# Designing a nanobody against ribosomal protein bS6

The target is bS6, a protein of the small subunit of the bacterial ribosome.

Target sequence: MTKYEIMFILSTHLTDEEKKESVAKVEDILAKAGAQEISTEIMGERKLAYPIKKKENGYYVLTNFVIDGTKLIDVETKLNITESLLKYMIVKNEK

The site lies mainly on its beta strands, where M7, I9, M43, Y60 and M89 offer nonpolar surface among charged residues such as E5, R46 and K87. The binder is a nanobody, numbered sequentially along its chain.

Starting binder: QVQLQESGGGLVQAGGSLRLTCALSERISSFNTLGWFRQPPGKEREFVASLVISFDYTHYTDSVKGRFTISRDNAENTLYLQMNSLKTEDTAVYYCAASNSLRPSDEGAFDYWGQGTQVTVSS

Modelled complex:
């Protein structure tokens, strides 16, 4: 079990409820893959450095979790079909 | 060995400007997050600004928003902090830092640190 971080961007066109649902969806994807110690921090709305899917702003979220690294492919497969996500990146926390 | 070296500090009057420079011994793309911290006299080191490279996401502590700008030059392996409209409370030793974490303001997430450069703002 290794510590990881995911930063993901949601469309600011989503309602507050849809944003909450999207965060919960990401957490559920992680949990169903066996992730533990899931902790989410809302970073807030920011202007994107460049447009993504013709959006100029994004709602940034950072989630920390612990998972068996062999399960990350399953997580990524599900994240890649999650339409509310404009972009995400998962990194290994070596600390 | 990853090495970070700050320069550009000095004495400046309130309302003035300074540009801090941080030279990195590794390519900027070797890191996920770059940041600036400061330690005011007699206080603990505190977060100032950070840049999450893959997202080009900038984050600032509230007291510097609108006055300070973090930026980078990939070709020069250099991180900058442009400080405008300086106030006496901005007086501190300023440190640049680098991390493989995406956490933008957590001092504990930063693995590599410079030696610091003194900024003194006089009234």
């Amino acid at each position: 079990m290794t510590k990881y971080e995911i930063m993901f961007i949601l469309s600011t066109h989503l309602t507050d409820e849809e944003k909450k649902e999207s965060v919960a969806k990401v957490e559920d994807i992680l949990a169903k893959a066996g992730a533990q110690e899931i902790s989410t921090e809302i970073m807030g709305e920011r202007k994107l450095a460049y447009p993504i899917k013709k959006k100029e702003n994004g709602y940034y979220v950072l989630t920390n979790f612990v998972i068996d690294g062999t399960k990350l492919i399953d997580v990524e497969t599900k994240l890649n079909i999650t339409e509310s996500l404009l972009k995400y990146m998962i990194v290994k926390n070596e600390k | 060995q990853v090495q970070l070296q700050e320069s550009g500090g000095g004495l400046v009057q309130a309302g003035g400007s300074l540009r801090l420079t941080c030279a990195l011994s590794e390519r900027i793309s070797s890191f996920n997050t770059l940041g600036w911290f400061r330690q005011p006299p007699g206080k603990e080191r505190e977060f100032v600004a950070s840049l999450v490279i893959s997202f080009d996401y900038t984050h600032y502590t509230d007291s510097v928003k609108g006055r300070f700008t973090i930026s980078r030059d990939n070709a020069e392996n250099t991180l900058y902090l442009q400080m405008n409209s300086l106030k006496t409370e901005d007086t501190a030793v300023y440190y640049c830092a680098a991390s493989n974490s995406l956490r933008p303001s957590d001092e504990g997430a930063f693995d590599y640190w410079g030696q610091g450069t003194q900024v003194t703002v006089s009234s």

All structures and binding outcomes here are computed predictions, not laboratory measurements. Each step is compared with the reference, the best design so far.

## Step 1: T58W

Relative to the reference, T58W makes an equivalent predicted binder. In CDR2, T58 hydrogen-bonds to target R46 through its backbone. Tryptophan only grazes R46, and binder S54 leaves target M89, apparently at little cost. The starting design remains the reference.

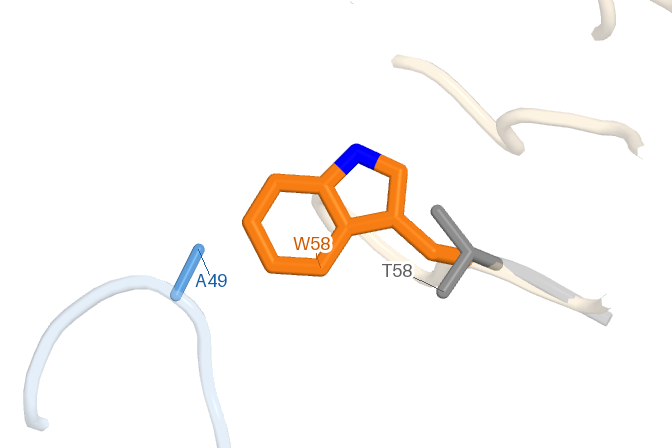
T58W near target A49, with the old side chain gray, the new one orange and target residues blue. The close-ups each come from a single predicted structure, whose polar contacts are dashed; a bond that most other predictions lack is treated as absent in the text.

## Step 2: F55L

F55L greatly hurts predicted binding. This CDR2 phenylalanine rests against target M7, I9, Y60, K87, Y88 and M89. With leucine, no reliable complex emerges, perhaps because the smaller side chain underfills this largely nonpolar patch. F55 stays.

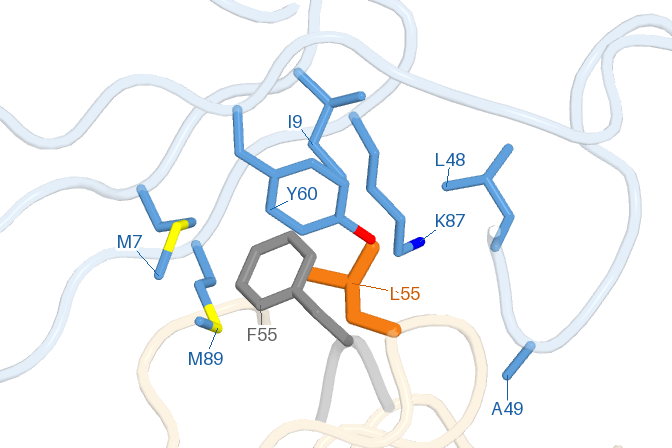
F55L with target M7, I9, Y60 and M89.

## Step 3: F110D

If F110D is introduced, binding is expected to weaken, and the binder's placement becomes uncertain. F110 in CDR3 has no consistent target contact, so its ring may instead support the loop's shape. It is retained.

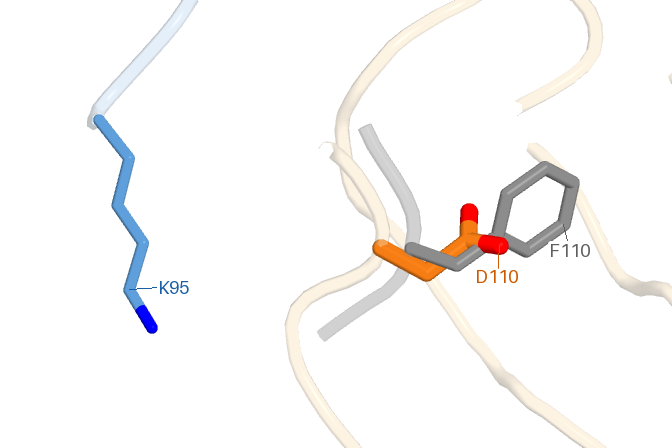
F110D with target K95.

## Step 4: D56N

The binder with D56N roughly matches the reference in predicted binding. Both CDR2 side chains lie against target A49, suggesting that the charge is dispensable. Binder R103 loses its hydrogen bond to target N64. The reference stands.

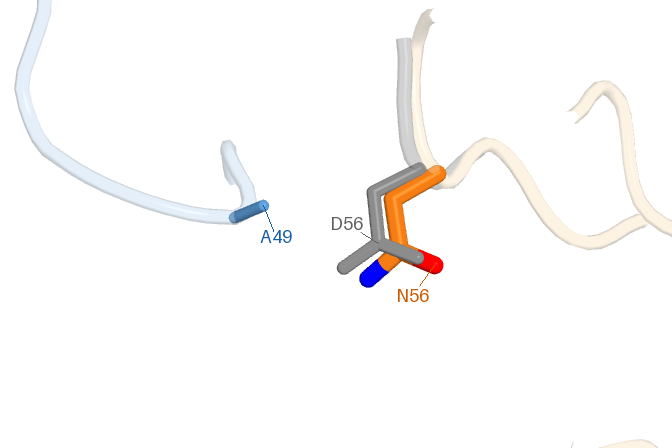
D56N beside target A49.

## Step 5: N32L, F55I and T58I

Once N32L, F55I and T58I are introduced, the binder is predicted to be far weaker, with no dependable placement. N32 in CDR1 only brushes target M89 and V91, whereas F55 packs extensively and T58 bonds to target R46. Step 2 makes the lost ring a suspect, but the effects cannot be separated. None is kept.

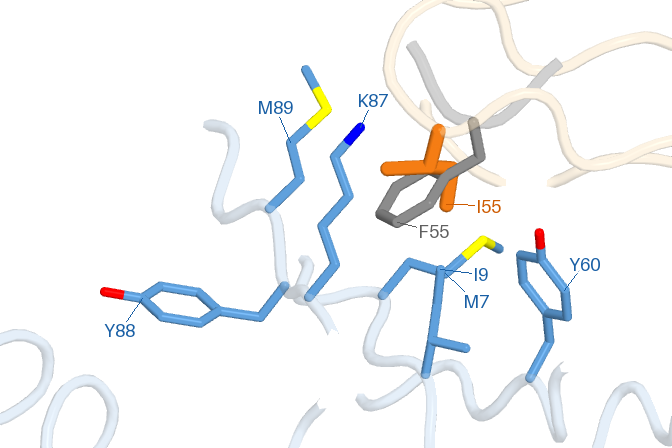
F55I with target M7, I9, Y60 and M89.

## Step 6: H59K

Predicted binding strength for H59K is higher than for the reference. The CDR2 histidine hydrogen-bonds to target R46, while lysine gives up that bond and just reaches target E41. Opposite charges may help, though so faint a contact hardly explains the gain. This variant becomes the reference.

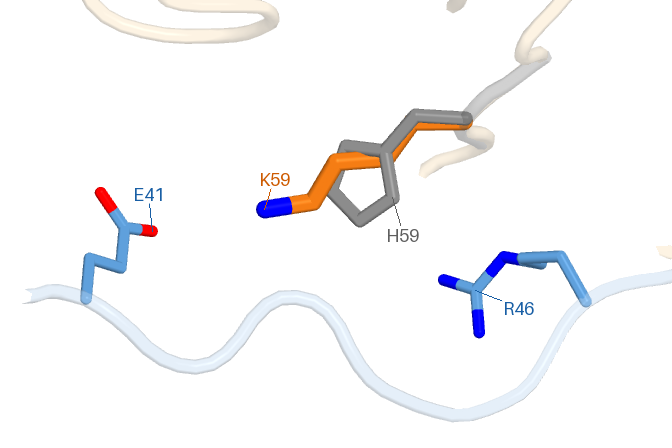
H59K with target E41 and R46.

## Step 7: V52I, F55Y and N100G

Relative to the reference, V52I, F55Y and N100G together make a poorer predicted binder. Isoleucine keeps valine's contact with target M7, and position 100 in CDR3 stays peripheral. Tyrosine adds a hydrogen bond to the M7 backbone but leaves target Y88, and binder S54 loses its backbone bond to target K87. No single replacement can be blamed, and all are dropped.

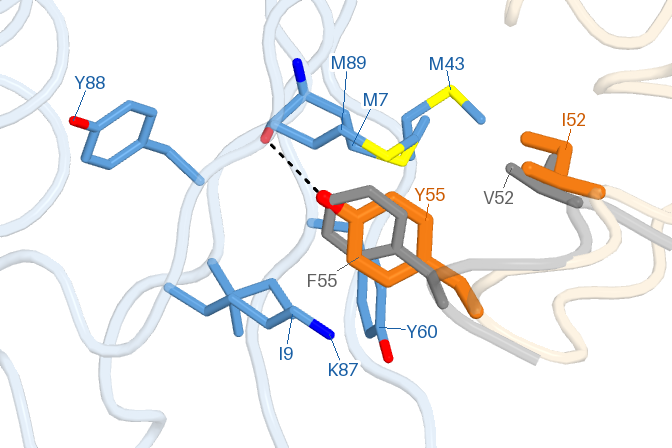
F55Y and V52I with target M7, K87 and Y88.

## Step 8: L102Y

L102Y severely hurts predicted binding. In CDR3, L102 bonds through its backbone to target E5 and nestles against M7 and V91. Tyrosine yields no trustworthy complex, plausibly because its ring is too large for this space. Leucine stays.

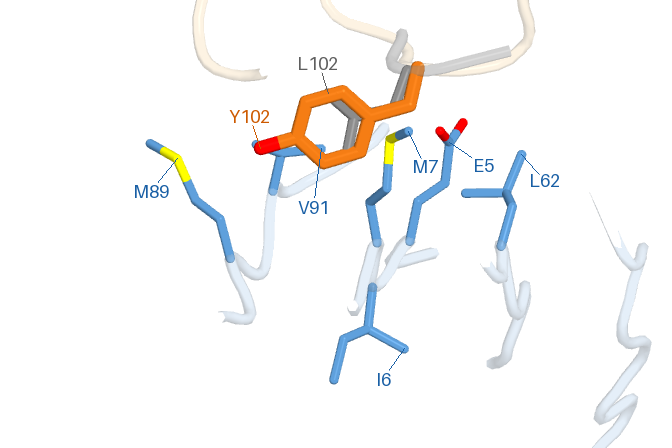
L102Y with target E5, M7 and V91.

## Step 9: Y57F

If Y57F is introduced, binding is expected to improve. The CDR2 tyrosine hydrogen-bonds to target R46 and the M43 backbone. Phenylalanine loses those bonds but still lies against target M43, R46 and Y60. Burying a hydroxyl means stripping away its water, a cost these bonds may not repay. F57 joins the reference.

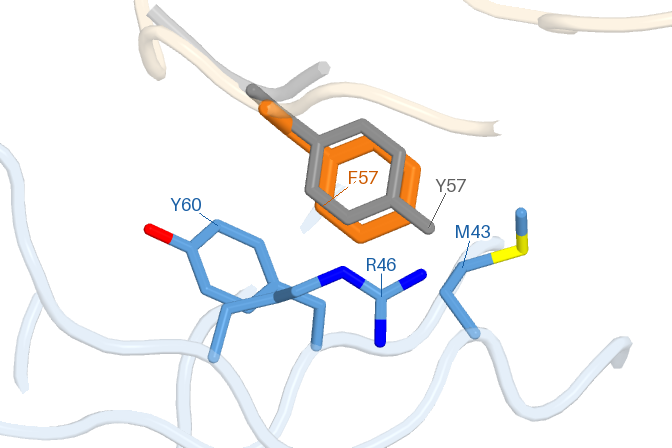
Y57F with target M43, R46 and Y60.

## Step 10: S54V, F55M and D56L

The binder with S54V, F55M and D56L is predicted to outbind the reference. Valine keeps the backbone bond to target K87 and adds packing against M89. Methionine covers the old ring's patch, reaches target Y88 and forms a backbone bond to Y60. Position 56 shifts from target A49 to Y50.

Binder F57 also gains target M7, and binder L102 gains target M89. Fuller nonpolar packing is a plausible cause, though the credit belongs to the set. All three are carried forward.

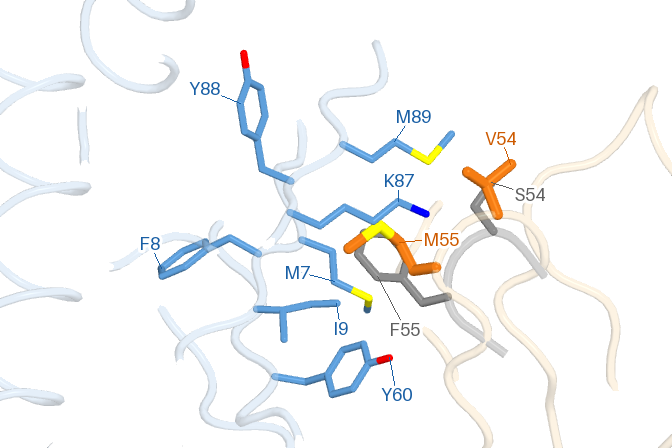
F55M and S54V with target M7, Y60, K87 and M89.

## Step 11: V54S, M55I and T58W

Once V54S, M55I and T58W are introduced, predicted binding becomes much weaker. Serine loses the backbone bond to target K87, isoleucine leaves K87 and M89, and tryptophan preserves the bond to R46. Binder L56 gains a backbone bond to target Y60, but binder V52 and L102 lose target M7 and M89, respectively. The packing seems to loosen, and the reference is unchanged.

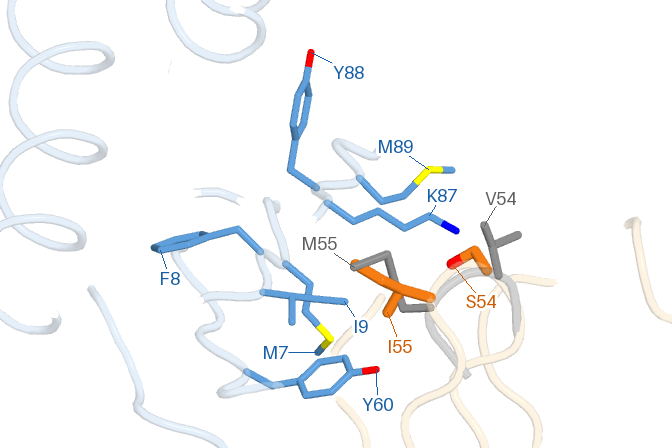
M55I and V54S with target M7, K87 and M89.

## Step 12: T58W

Predicted binding strength for T58W alone is about level with the reference. The bond to target R46 persists, as a backbone interaction can with a different side chain. Binder L56 gains target A49, and binder G108 bonds to target K95, without clear benefit. This points to positions 54 and 55 for the loss in step 11. T58 stays.

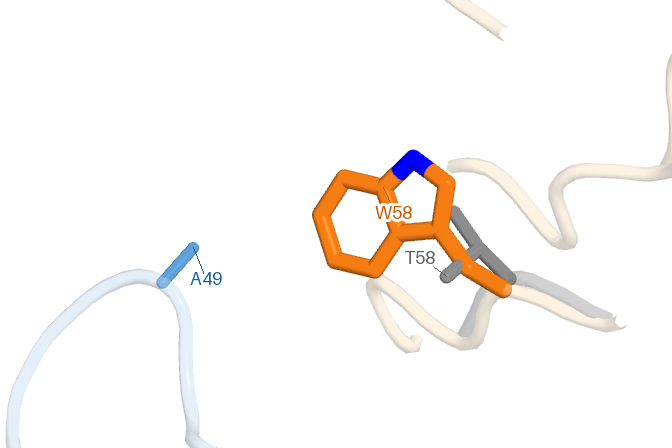
T58W near target A49.

## Step 13: V54K, M55F and L56D

Relative to the reference, V54K, M55F and L56D make a far poorer predicted binder. The backbone bonds to target K87 and Y60 disappear, position 56 returns to target A49, and binder F57 and L102 lose some packing. Since F55 and D56 served in earlier references, lysine beside the positive K87 is a suspect, although it is not tested alone. The set is discarded.

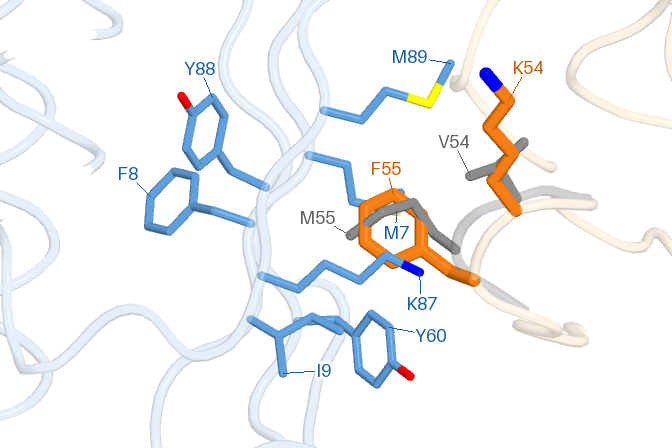
M55F and V54K with target Y60, K87 and M89.

## Step 14: L56G

L56G helps predicted binding. Leucine leans on target Y50, whereas glycine only skims target Y60. In CDR3, R103 gains a salt bridge to target E5, and G108 a backbone bond to target K95. Glycine's flexibility may let the binder settle more favorably. This variant is the new reference.

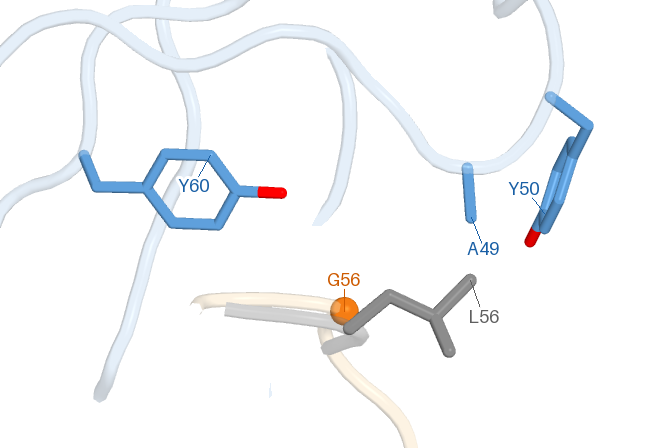
L56G with target A49, Y50 and Y60.

## Step 15: F57D

If F57D is introduced, binding is expected to weaken sharply, with no credible complex. F57 covers target M7, M43, R46 and Y60. Aspartate could in principle pair with R46, but a small charged group is probably a poor substitute for a ring on this mostly nonpolar surface. F57 remains.

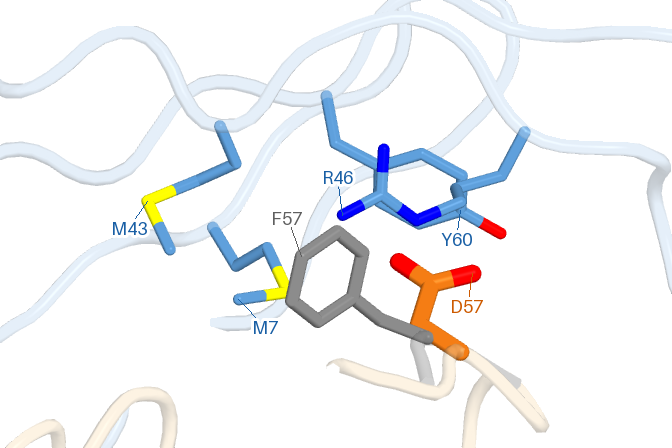
F57D laid onto the earlier design's pose, with target M7, M43, R46 and Y60.

## Step 16: M55L

The binder with M55L underperforms the reference in predicted binding. Leucine keeps most of methionine's contacts but misses target Y88, and binder V54 loses its backbone bond to target K87. As in step 2, leucine's shorter, branched shape may fit this patch poorly. Methionine stays.

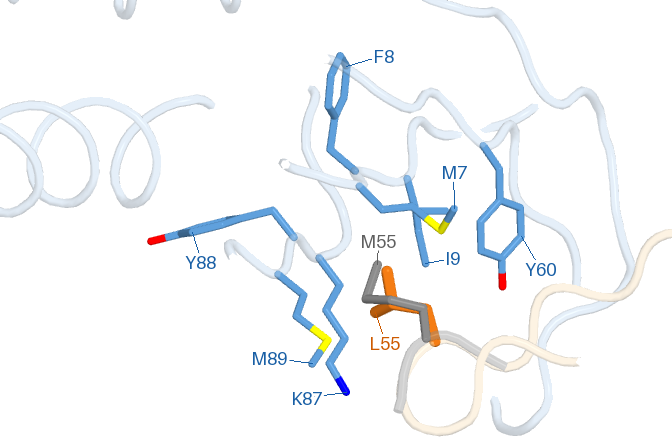
M55L with target M7, K87, Y88 and M89.

## What the target wants

The best design comes from step 14. It carries S54V, F55M, D56G, Y57F and H59K, and is predicted to bind far better than the starting design, with a confidently modelled interface.

Final binder: QVQLQESGGGLVQAGGSLRLTCALSERISSFNTLGWFRQPPGKEREFVASLVIVMGFTKYTDSVKGRFTISRDNAENTLYLQMNSLKTEDTAVYYCAASNSLRPSDEGAFDYWGQGTQVTVSS

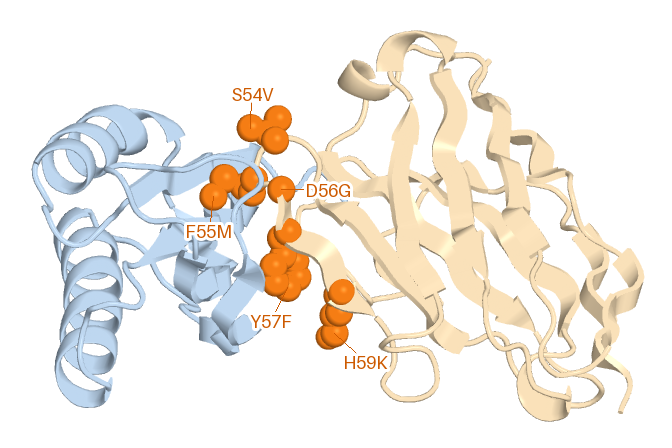
The final complex, with the target pale blue, the binder pale orange and side chains that differ from the start as orange spheres.

The predictions favor nonpolar packing around target M7 and M89, carried by binder positions 55, 57 and 102. Position 55 suits methionine alongside V54, or phenylalanine in the earlier loop. Position 57 favors phenylalanine, and 102 leucine. Nearby, glycine is preferred to leucine at 56 and lysine to histidine at 59, while 58 accepts threonine or tryptophan.

Polar contacts frame this core. The CDR2 backbone bonds to target R46, Y60 and K87, while binder R103 and D111 form salt bridges with target E5 and K95, respectively.

The predictions disfavor leucine at 55, tyrosine at 102, and aspartate at 57 or 110. Isoleucine or tyrosine at 55 and lysine at 54 are also doubtful, though they appear only in combinations.